# Shaping a minibinder against RuvC

The surface our binder covers on the crossover junction endodeoxyribonuclease RuvC is a helical patch rich in methionine, with a histidine among the methionines and a lysine on a neighboring loop. The 68-residue minibinder lays its beta strands across it.

Target sequence: MTLILGIDPGSRITGFGVVRETARGCEYVASGCIRTGNGPLHERLHVVFRSVREVIRTHGPTALSIEQVFMARNADSALKLGQARGAAIVAAMEEGLSVAEYTASQVKQAVVGTGGADKQQVQMMVMHLLKLTQKPQIDASDALAIALCHAHTQQSLVPHGLVGARRRGGRLRL

Starting binder: ERFRVIKKTIGKYDVNFYIELEKDEDGKEIVVVNMLMINKKTGKGKFGKETYEGKSFDEVVEEIESLQ

This is the structural model for those sequences.
């Protein structure tokens, strides 16, 4: 039905994931990482733009799902992240995609059922929901989660994640 | 072979086992098993993690495959 591109932006590594939204759930289409190299930032941003455009032209998504910048470790990292994020958005807009933005907490809530999930839990849910038996690279896994977040938001206003319990203190509870 | 997914039904749960060979801080091989356990009746899930020292990847896989 609908093809959704998820982007986990980064100035050195940007994750992408493409899922197909169907009436029965989501199907895996593609995922991977855009590695921008060791050049100056403006060249790395150009790699992000060109590569996202290529992913769009290859797979034909109609919607971009992208994570909001909320907190960063330092100001330099926040600026570079924001610029990489902007390059990805502009690539999607040039190709006519709709754009939806989600916080990290929204992505975790939609995929895992709790806004406090760790990256391992997110990855396990991504693999479960998309029926993967090989572990995606972490940035690709995060991008798939971002795409799944949009799909779940489109299908339901209430998250349908398979985990209803919160994990606290390293222990799950049912 | 450094990573395996095993799915089993154990009691009231459908369990996905994610088995991975890792190294600790001293370079010693350990086997880490992350679990997604989904209650068959409620659809609610929970997470688990176990770490095995002194067992090989294949030994841990075999133990998990034998669970009832």
């Amino acid at each position: 039905m609908t093809l959704i591109l998820g982007i986990d932006p980064g100035s050195r590594i940007t994750g992408f994931g493409v899922v197909r939204e169907t009436a029965r759930g989501c199907e895996y289409v593609a995922s991977g990482c855009i590695r921008t190299g060791n050049g100056p930032l403006h060249e790395r941003l150009h790699v992000v733009f060109r590569s996202v455009r290529e992913v769009i032209r290859t797979h034909g998504p109609t919607a971009l799902s992208i994570e909001q910048v909320f907190m960063a470790r330092n100001a330099d990292s926040a600026l570079k992240l924001g610029q990489a994020r902007g390059a990805a958005i502009v690539a999607a807009m040039e190709e006519g995609l709709s754009v939806a933005e989600y916080t990290a907490s929204q992505v975790k809530q939609a995929v895992v059922g709790t806004g406090g999930a760790d990256k391992q839990q997110v990855q396990m849910m991504v693999m479960h929901l998309l029926k993967l038996t090989q572990k995606p690279q972490i940035d690709a896994s995060d991008a798939l989660a971002i795409a799944l977040c949009h799909a779940h938001t489109q299908q339901s206003l209430v998250p349908h994640g398979l985990v209803g319990a919160r994990r606290r203190g390293g222990r799950l509870r049912l | 072979e450094r990573f395996r997914v095993i799915k089993k039904t154990i009691g009231k749960y459908d369990v996905n086992f994610y088995i991975e060979l890792e190294k600790d801080e001293d370079g010693k091989e350990i086997v880490v098993v992350n679990m997604l356990m989904i209650n068959k009746k409620t659809g609610k899930g929970k997470f688990g993690k176990e770490t095995y020292e002194g067992k090989s990847f294949d030994e841990v896989v075999e133990e998990i495959e034998s669970l009832q």

Binder Y18, N34, L36 and F47 cover target M124, M125 and M127, while binder N16 hydrogen-bonds to target H128 and binder E20 forms a salt bridge with target K135. Every structure and every verdict on binding here is computed, not measured.

1. Would N16M+K46R count as an affinity-maturing change? No, it erodes predicted affinity. Methionine at binder position 16 gives up the hydrogen bond to target H128 and only grazes the ring, while position 46 moves from target L174 to A165. Binder E50 and I64 gain contact with target L172, apparently without making up the difference. We keep the starting design.

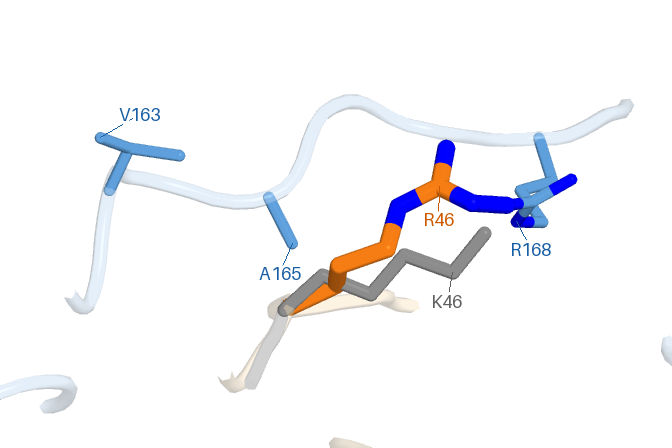
K46R near target V163, A165 and R168, with the old binder laid onto the new pose, the old side chain gray, the new one orange and target residues blue. These views use one predicted model apiece and draw its polar contacts as dashes; only those that persist from model to model count as bonds in the text.

2. Would swapping the best design so far for the F3L+K46M variant improve our hit? No, the prediction is a large setback. Binder F3 rested against target M127 and K135, and binder K46 against target L174. Leucine may cover less than the ring did, but the variant cannot be placed reliably, and neither mutation can be singled out.

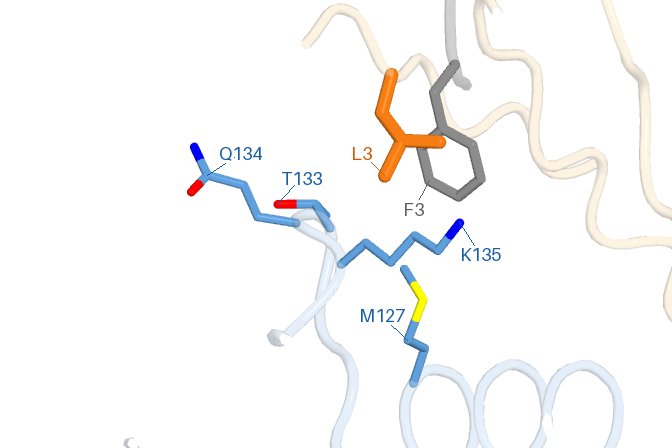
F3L beside target M127, T133, Q134 and K135.

3. Suppose we introduce L36M+F47W: what happens to binding? It is predicted to weaken sharply. Binder L36 lay on target M125 and H128, while binder F47 spanned target V112, Q121, M124 and L172. Both replacements remain hydrophobic, which suggests that shape matters, though no dependable pose shows how.

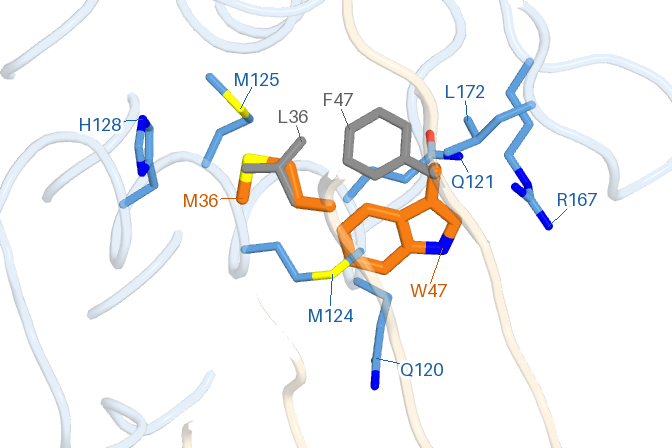
L36M+F47W laid onto the earlier pose, near target Q121, M124, M125, H128 and L172.

4. Can you tell me whether F3W+N16F affects binding? It seems to: modelled binding weakens greatly. The ring facing target M127 and K135 grows, and target H128 is offered a side chain that cannot replace its hydrogen bond. Either could be costly, but the variant's placement is too uncertain to say.

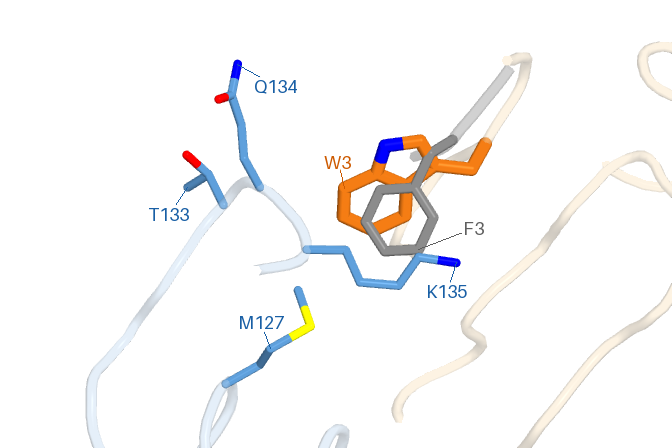
F3W beside target M127, T133, Q134 and K135.

5. Does binding survive L36K+K44L intact? No, it is computed to be far weaker. Binder K44 only brushed target L162 and L174, whereas binder L36 sat against target M125 and H128. Putting a charge into that packed spot is the likelier culprit, although we have no trustworthy pose to check.

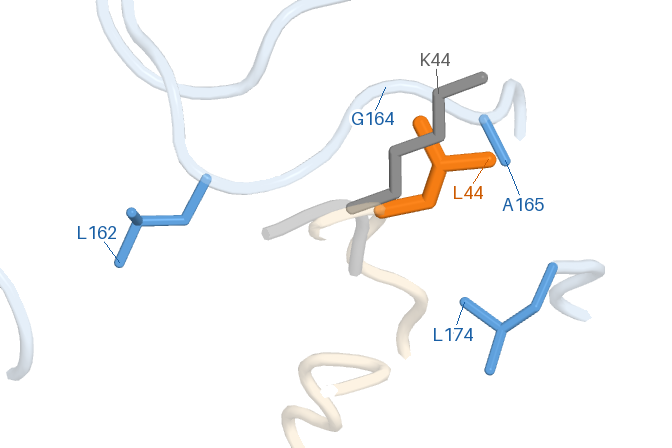
K44L laid onto the earlier pose, near target L162, G164, A165 and L174.

6. Will the target be bound less tightly after Y13W? No, about equally tightly, by prediction. The binder's tyrosine touched target L174, and the tryptophan finds no lasting partner, so that contact looks dispensable. The starting design remains the best so far.

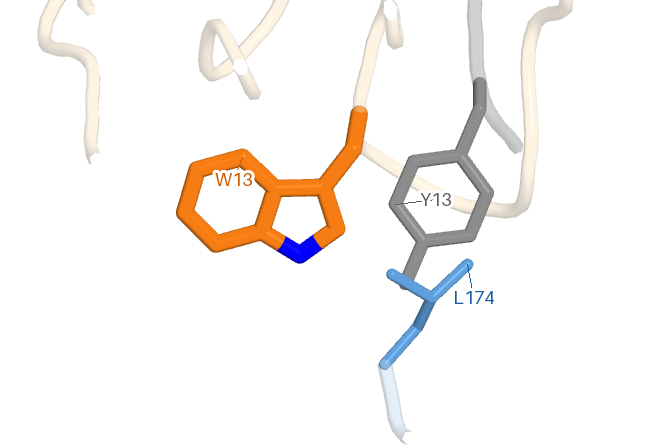
Y13W near target L174.

7. Would you consider I38V+F47L affinity-maturing? No, predicted affinity erodes badly. Both mutations shrink binder side chains, one that leaned on target H128 and one that reached target V112, Q121, M124 and L172. Lost hydrophobic coverage is a reasonable guess, but no convincing bound arrangement emerges.

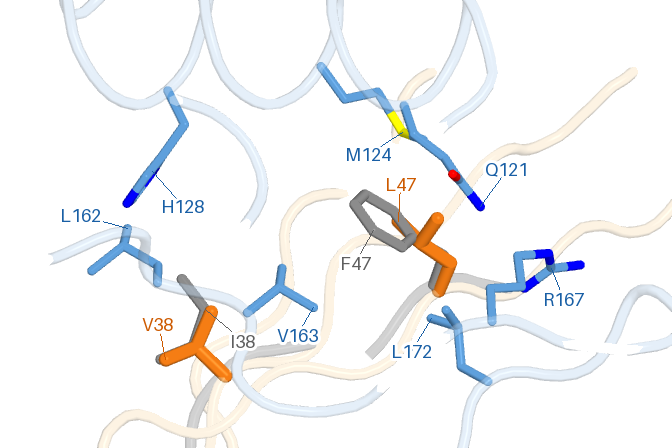
I38V+F47L laid onto the earlier pose, near target Q121, M124, H128 and L172.

8. Would trading the best design so far for the N16D variant improve our hit? No, it is predicted to be a lateral move. Aspartate is nearly the same shape as asparagine and keeps the hydrogen bond to target H128, even as the binder shifts. We stay with the starting design.

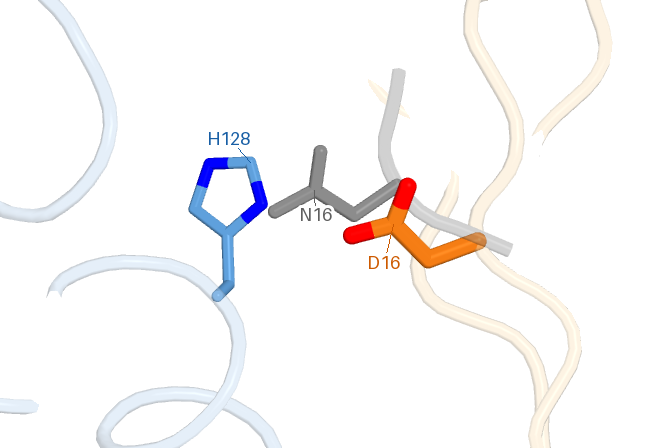
N16D beside target H128.

9. Suppose the binder receives Y18V: what becomes of its binding? We expect it to weaken severely. The tyrosine lay across target M124 and M127 and hydrogen-bonded to the backbone of M124. Valine has neither that reach nor a hydroxyl, which may be why the variant has no well-defined position on the target.

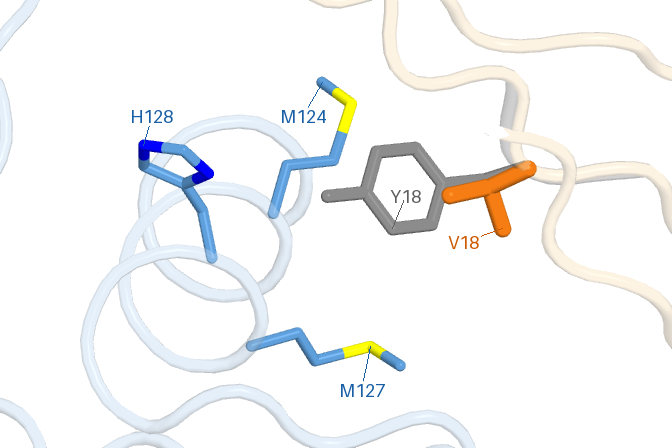
Y18V laid onto the earlier pose, near target M124, M127 and H128.

10. Would you say N16D+Y18F affects binding? It seems to: predicted binding improves. Binder D16 holds the hydrogen bond to target H128, and binder F18 still covers target M124 and M127 without the backbone bond. Since N16D alone changed little, the gain points to Y18F, at least alongside D16. Perhaps burying the hydroxyl cost more than its bond repaid. We carry both mutations forward.

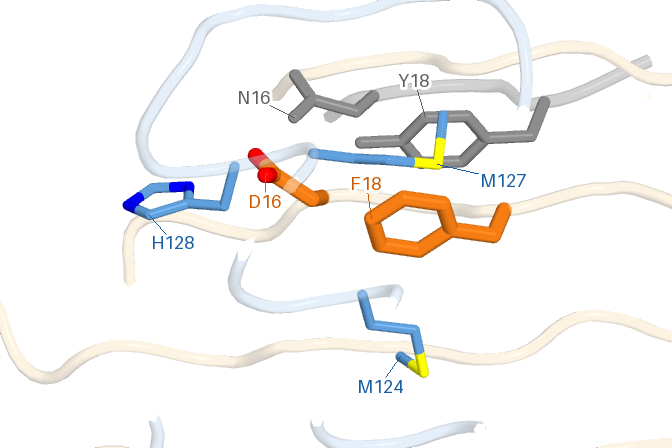
N16D+Y18F beside target M124, M127 and H128.

11. Does binding come through I19A+E63I intact? Yes, and it is predicted to improve. Neither binder position, 19 on the second strand or 63 on the helix, steadily touches the target before or after. The pose shifts, but the contacts do not explain the gain. This variant becomes the best design so far.

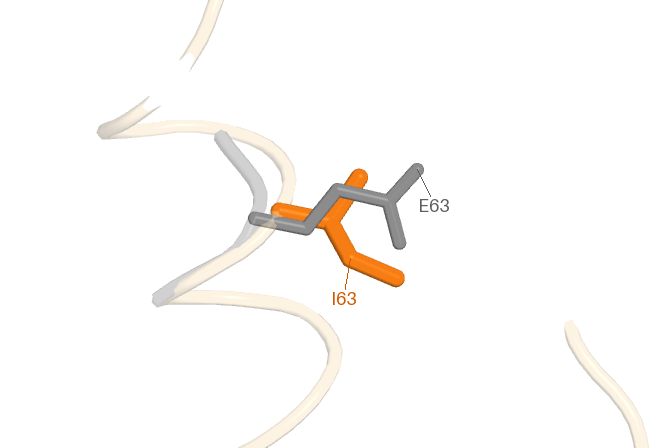
E63I, with the old binder laid onto the new pose and no target residue close enough to draw.

12. Will the target be held less tightly after K41R? No, the modelled grip is about the same. The binder settles a little differently, but this loop position stays positively charged and has no steady target partner either way. We keep K41.

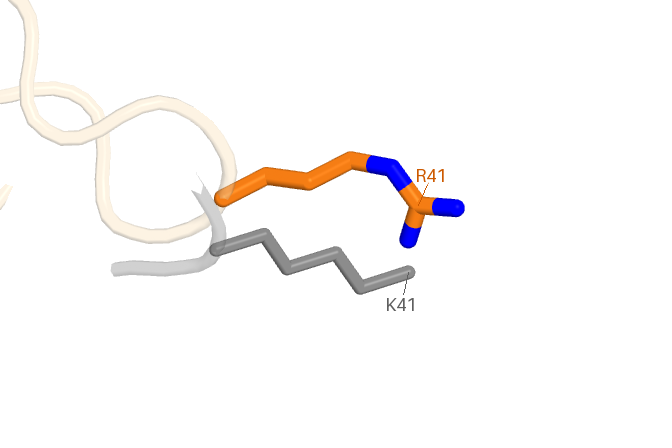
K41R, with no target residue close enough to draw.

13. Would G45P qualify as affinity-maturing? Yes, it matures predicted affinity. Glycine on the binder's fourth strand made no lasting contact, whereas proline rests against target M125 in a shifted pose. The added nonpolar surface probably suits methionine, and a stiffer backbone may also help. P45 joins the best design so far.

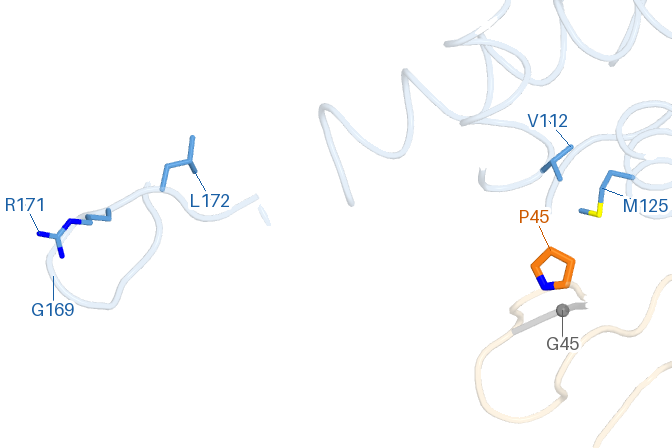
G45P near target V112, M125, G169, R171 and L172.

14. Would replacing the best design so far with the E20Y+N34K variant improve our hit? No, it is a computed setback. Both new side chains hydrogen-bond to target Q120, and binder position 34 still touches target M124. But the salt bridge from position 20 to target K135 becomes mere packing. Losing that charge pair, or adding a positive charge nearby, may outweigh the new bonds.

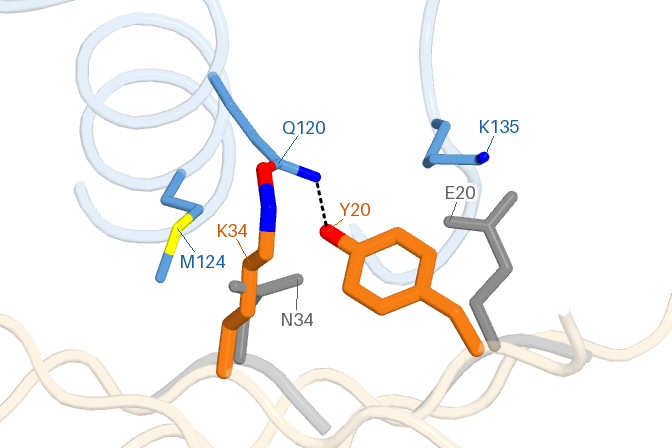
E20Y+N34K beside target Q120, M124 and K135.

15. Suppose we make F47K: what happens to binding? The prediction is that it weakens. The ring covered target V112, Q121 and M124; lysine keeps Q121 and forms a salt bridge with target D118. As the pose shifts, binder I38 gains target M125 and binder N34 loses target M124. The charge pair seems a poor substitute for aromatic packing, and we keep F47.

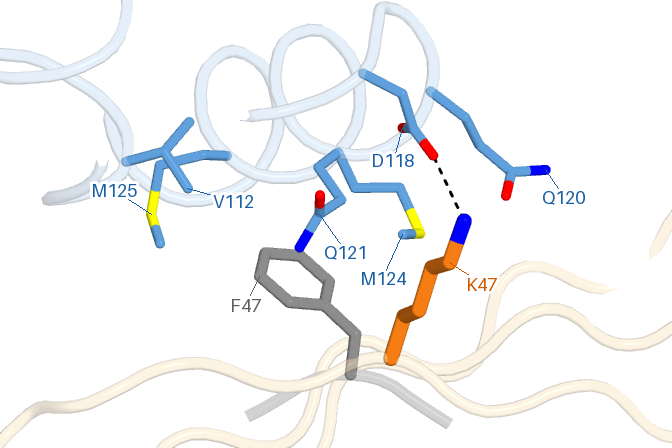
F47K near target V112, D118, Q121 and M124.

16. Can you say whether N34D+E65L affects binding? It doesn't appear to in the prediction. The binder repositions, with D34 still against target M124 and newly hydrogen-bonded to target Q120, while its helix position 65 remains without a steady partner. The extra bond may simply replace one to water. Neither mutation is kept.

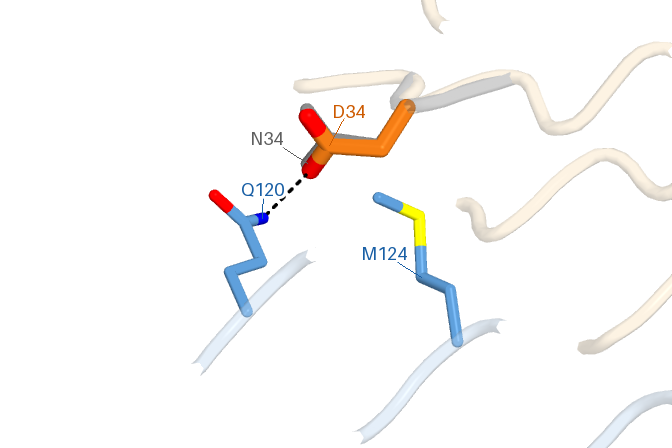
N34D near target Q120 and M124, with the old binder laid onto the new pose.

17. Does binding survive F18Y+N39H intact? No, it is predicted to weaken. Tyrosine restores the hydrogen bond to the backbone of target M124 and still covers M124 and M127, while binder position 39 makes no steady contact in either form. This fits a preference for phenylalanine at 18, though N39H may contribute.

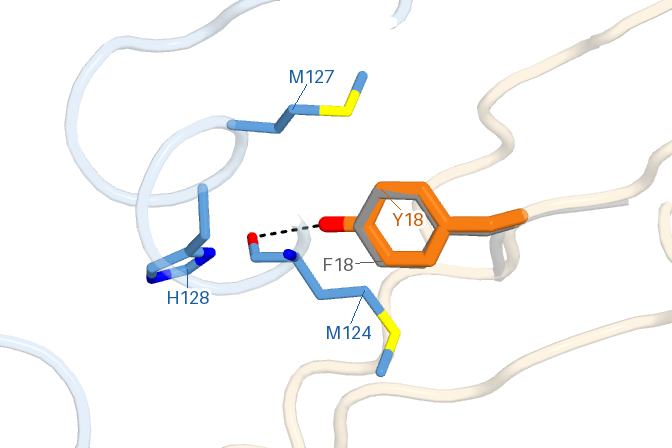
F18Y beside target M124, M127 and H128.

The best design overall is variant 13, which carries N16D+Y18F+I19A+G45P+E63I. It is predicted to bind far better than the start, with a confidently modelled interface.

Final binder: ERFRVIKKTIGKYDVDFFAELEKDEDGKEIVVVNMLMINKKTGKPKFGKETYEGKSFDEVVEIIESLQ

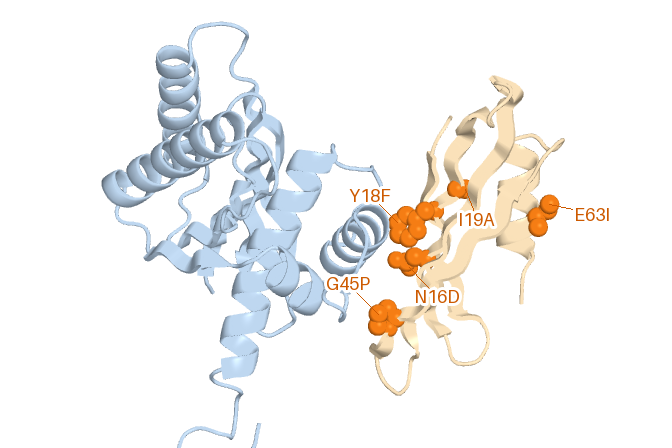
The final complex, with the target pale blue, the binder pale orange and side chains that differ from the start as orange spheres.

So what does this target want? The predictions favor hydrophobic side chains fitted to its methionines: binder F18 on target M124 and M127, binder F47 on target V112, Q121 and M124, and binder P45 on target M125. They also favor keeping binder F3, L36 and I38, though these were changed only in pairs. Around that core, they favor a small hydrogen-bonding residue, aspartate or asparagine, at binder position 16 for target H128, and probably glutamate at 20 for target K135.

They disfavor shrinking the ring at binder position 18, putting lysine at 47 or probably 36, and, less certainly, resizing the rings at 3 and 47. Above all, avoid trading hydrophobic coverage for a polar contact: no variant that added a hydrogen bond or salt bridge improved predicted binding.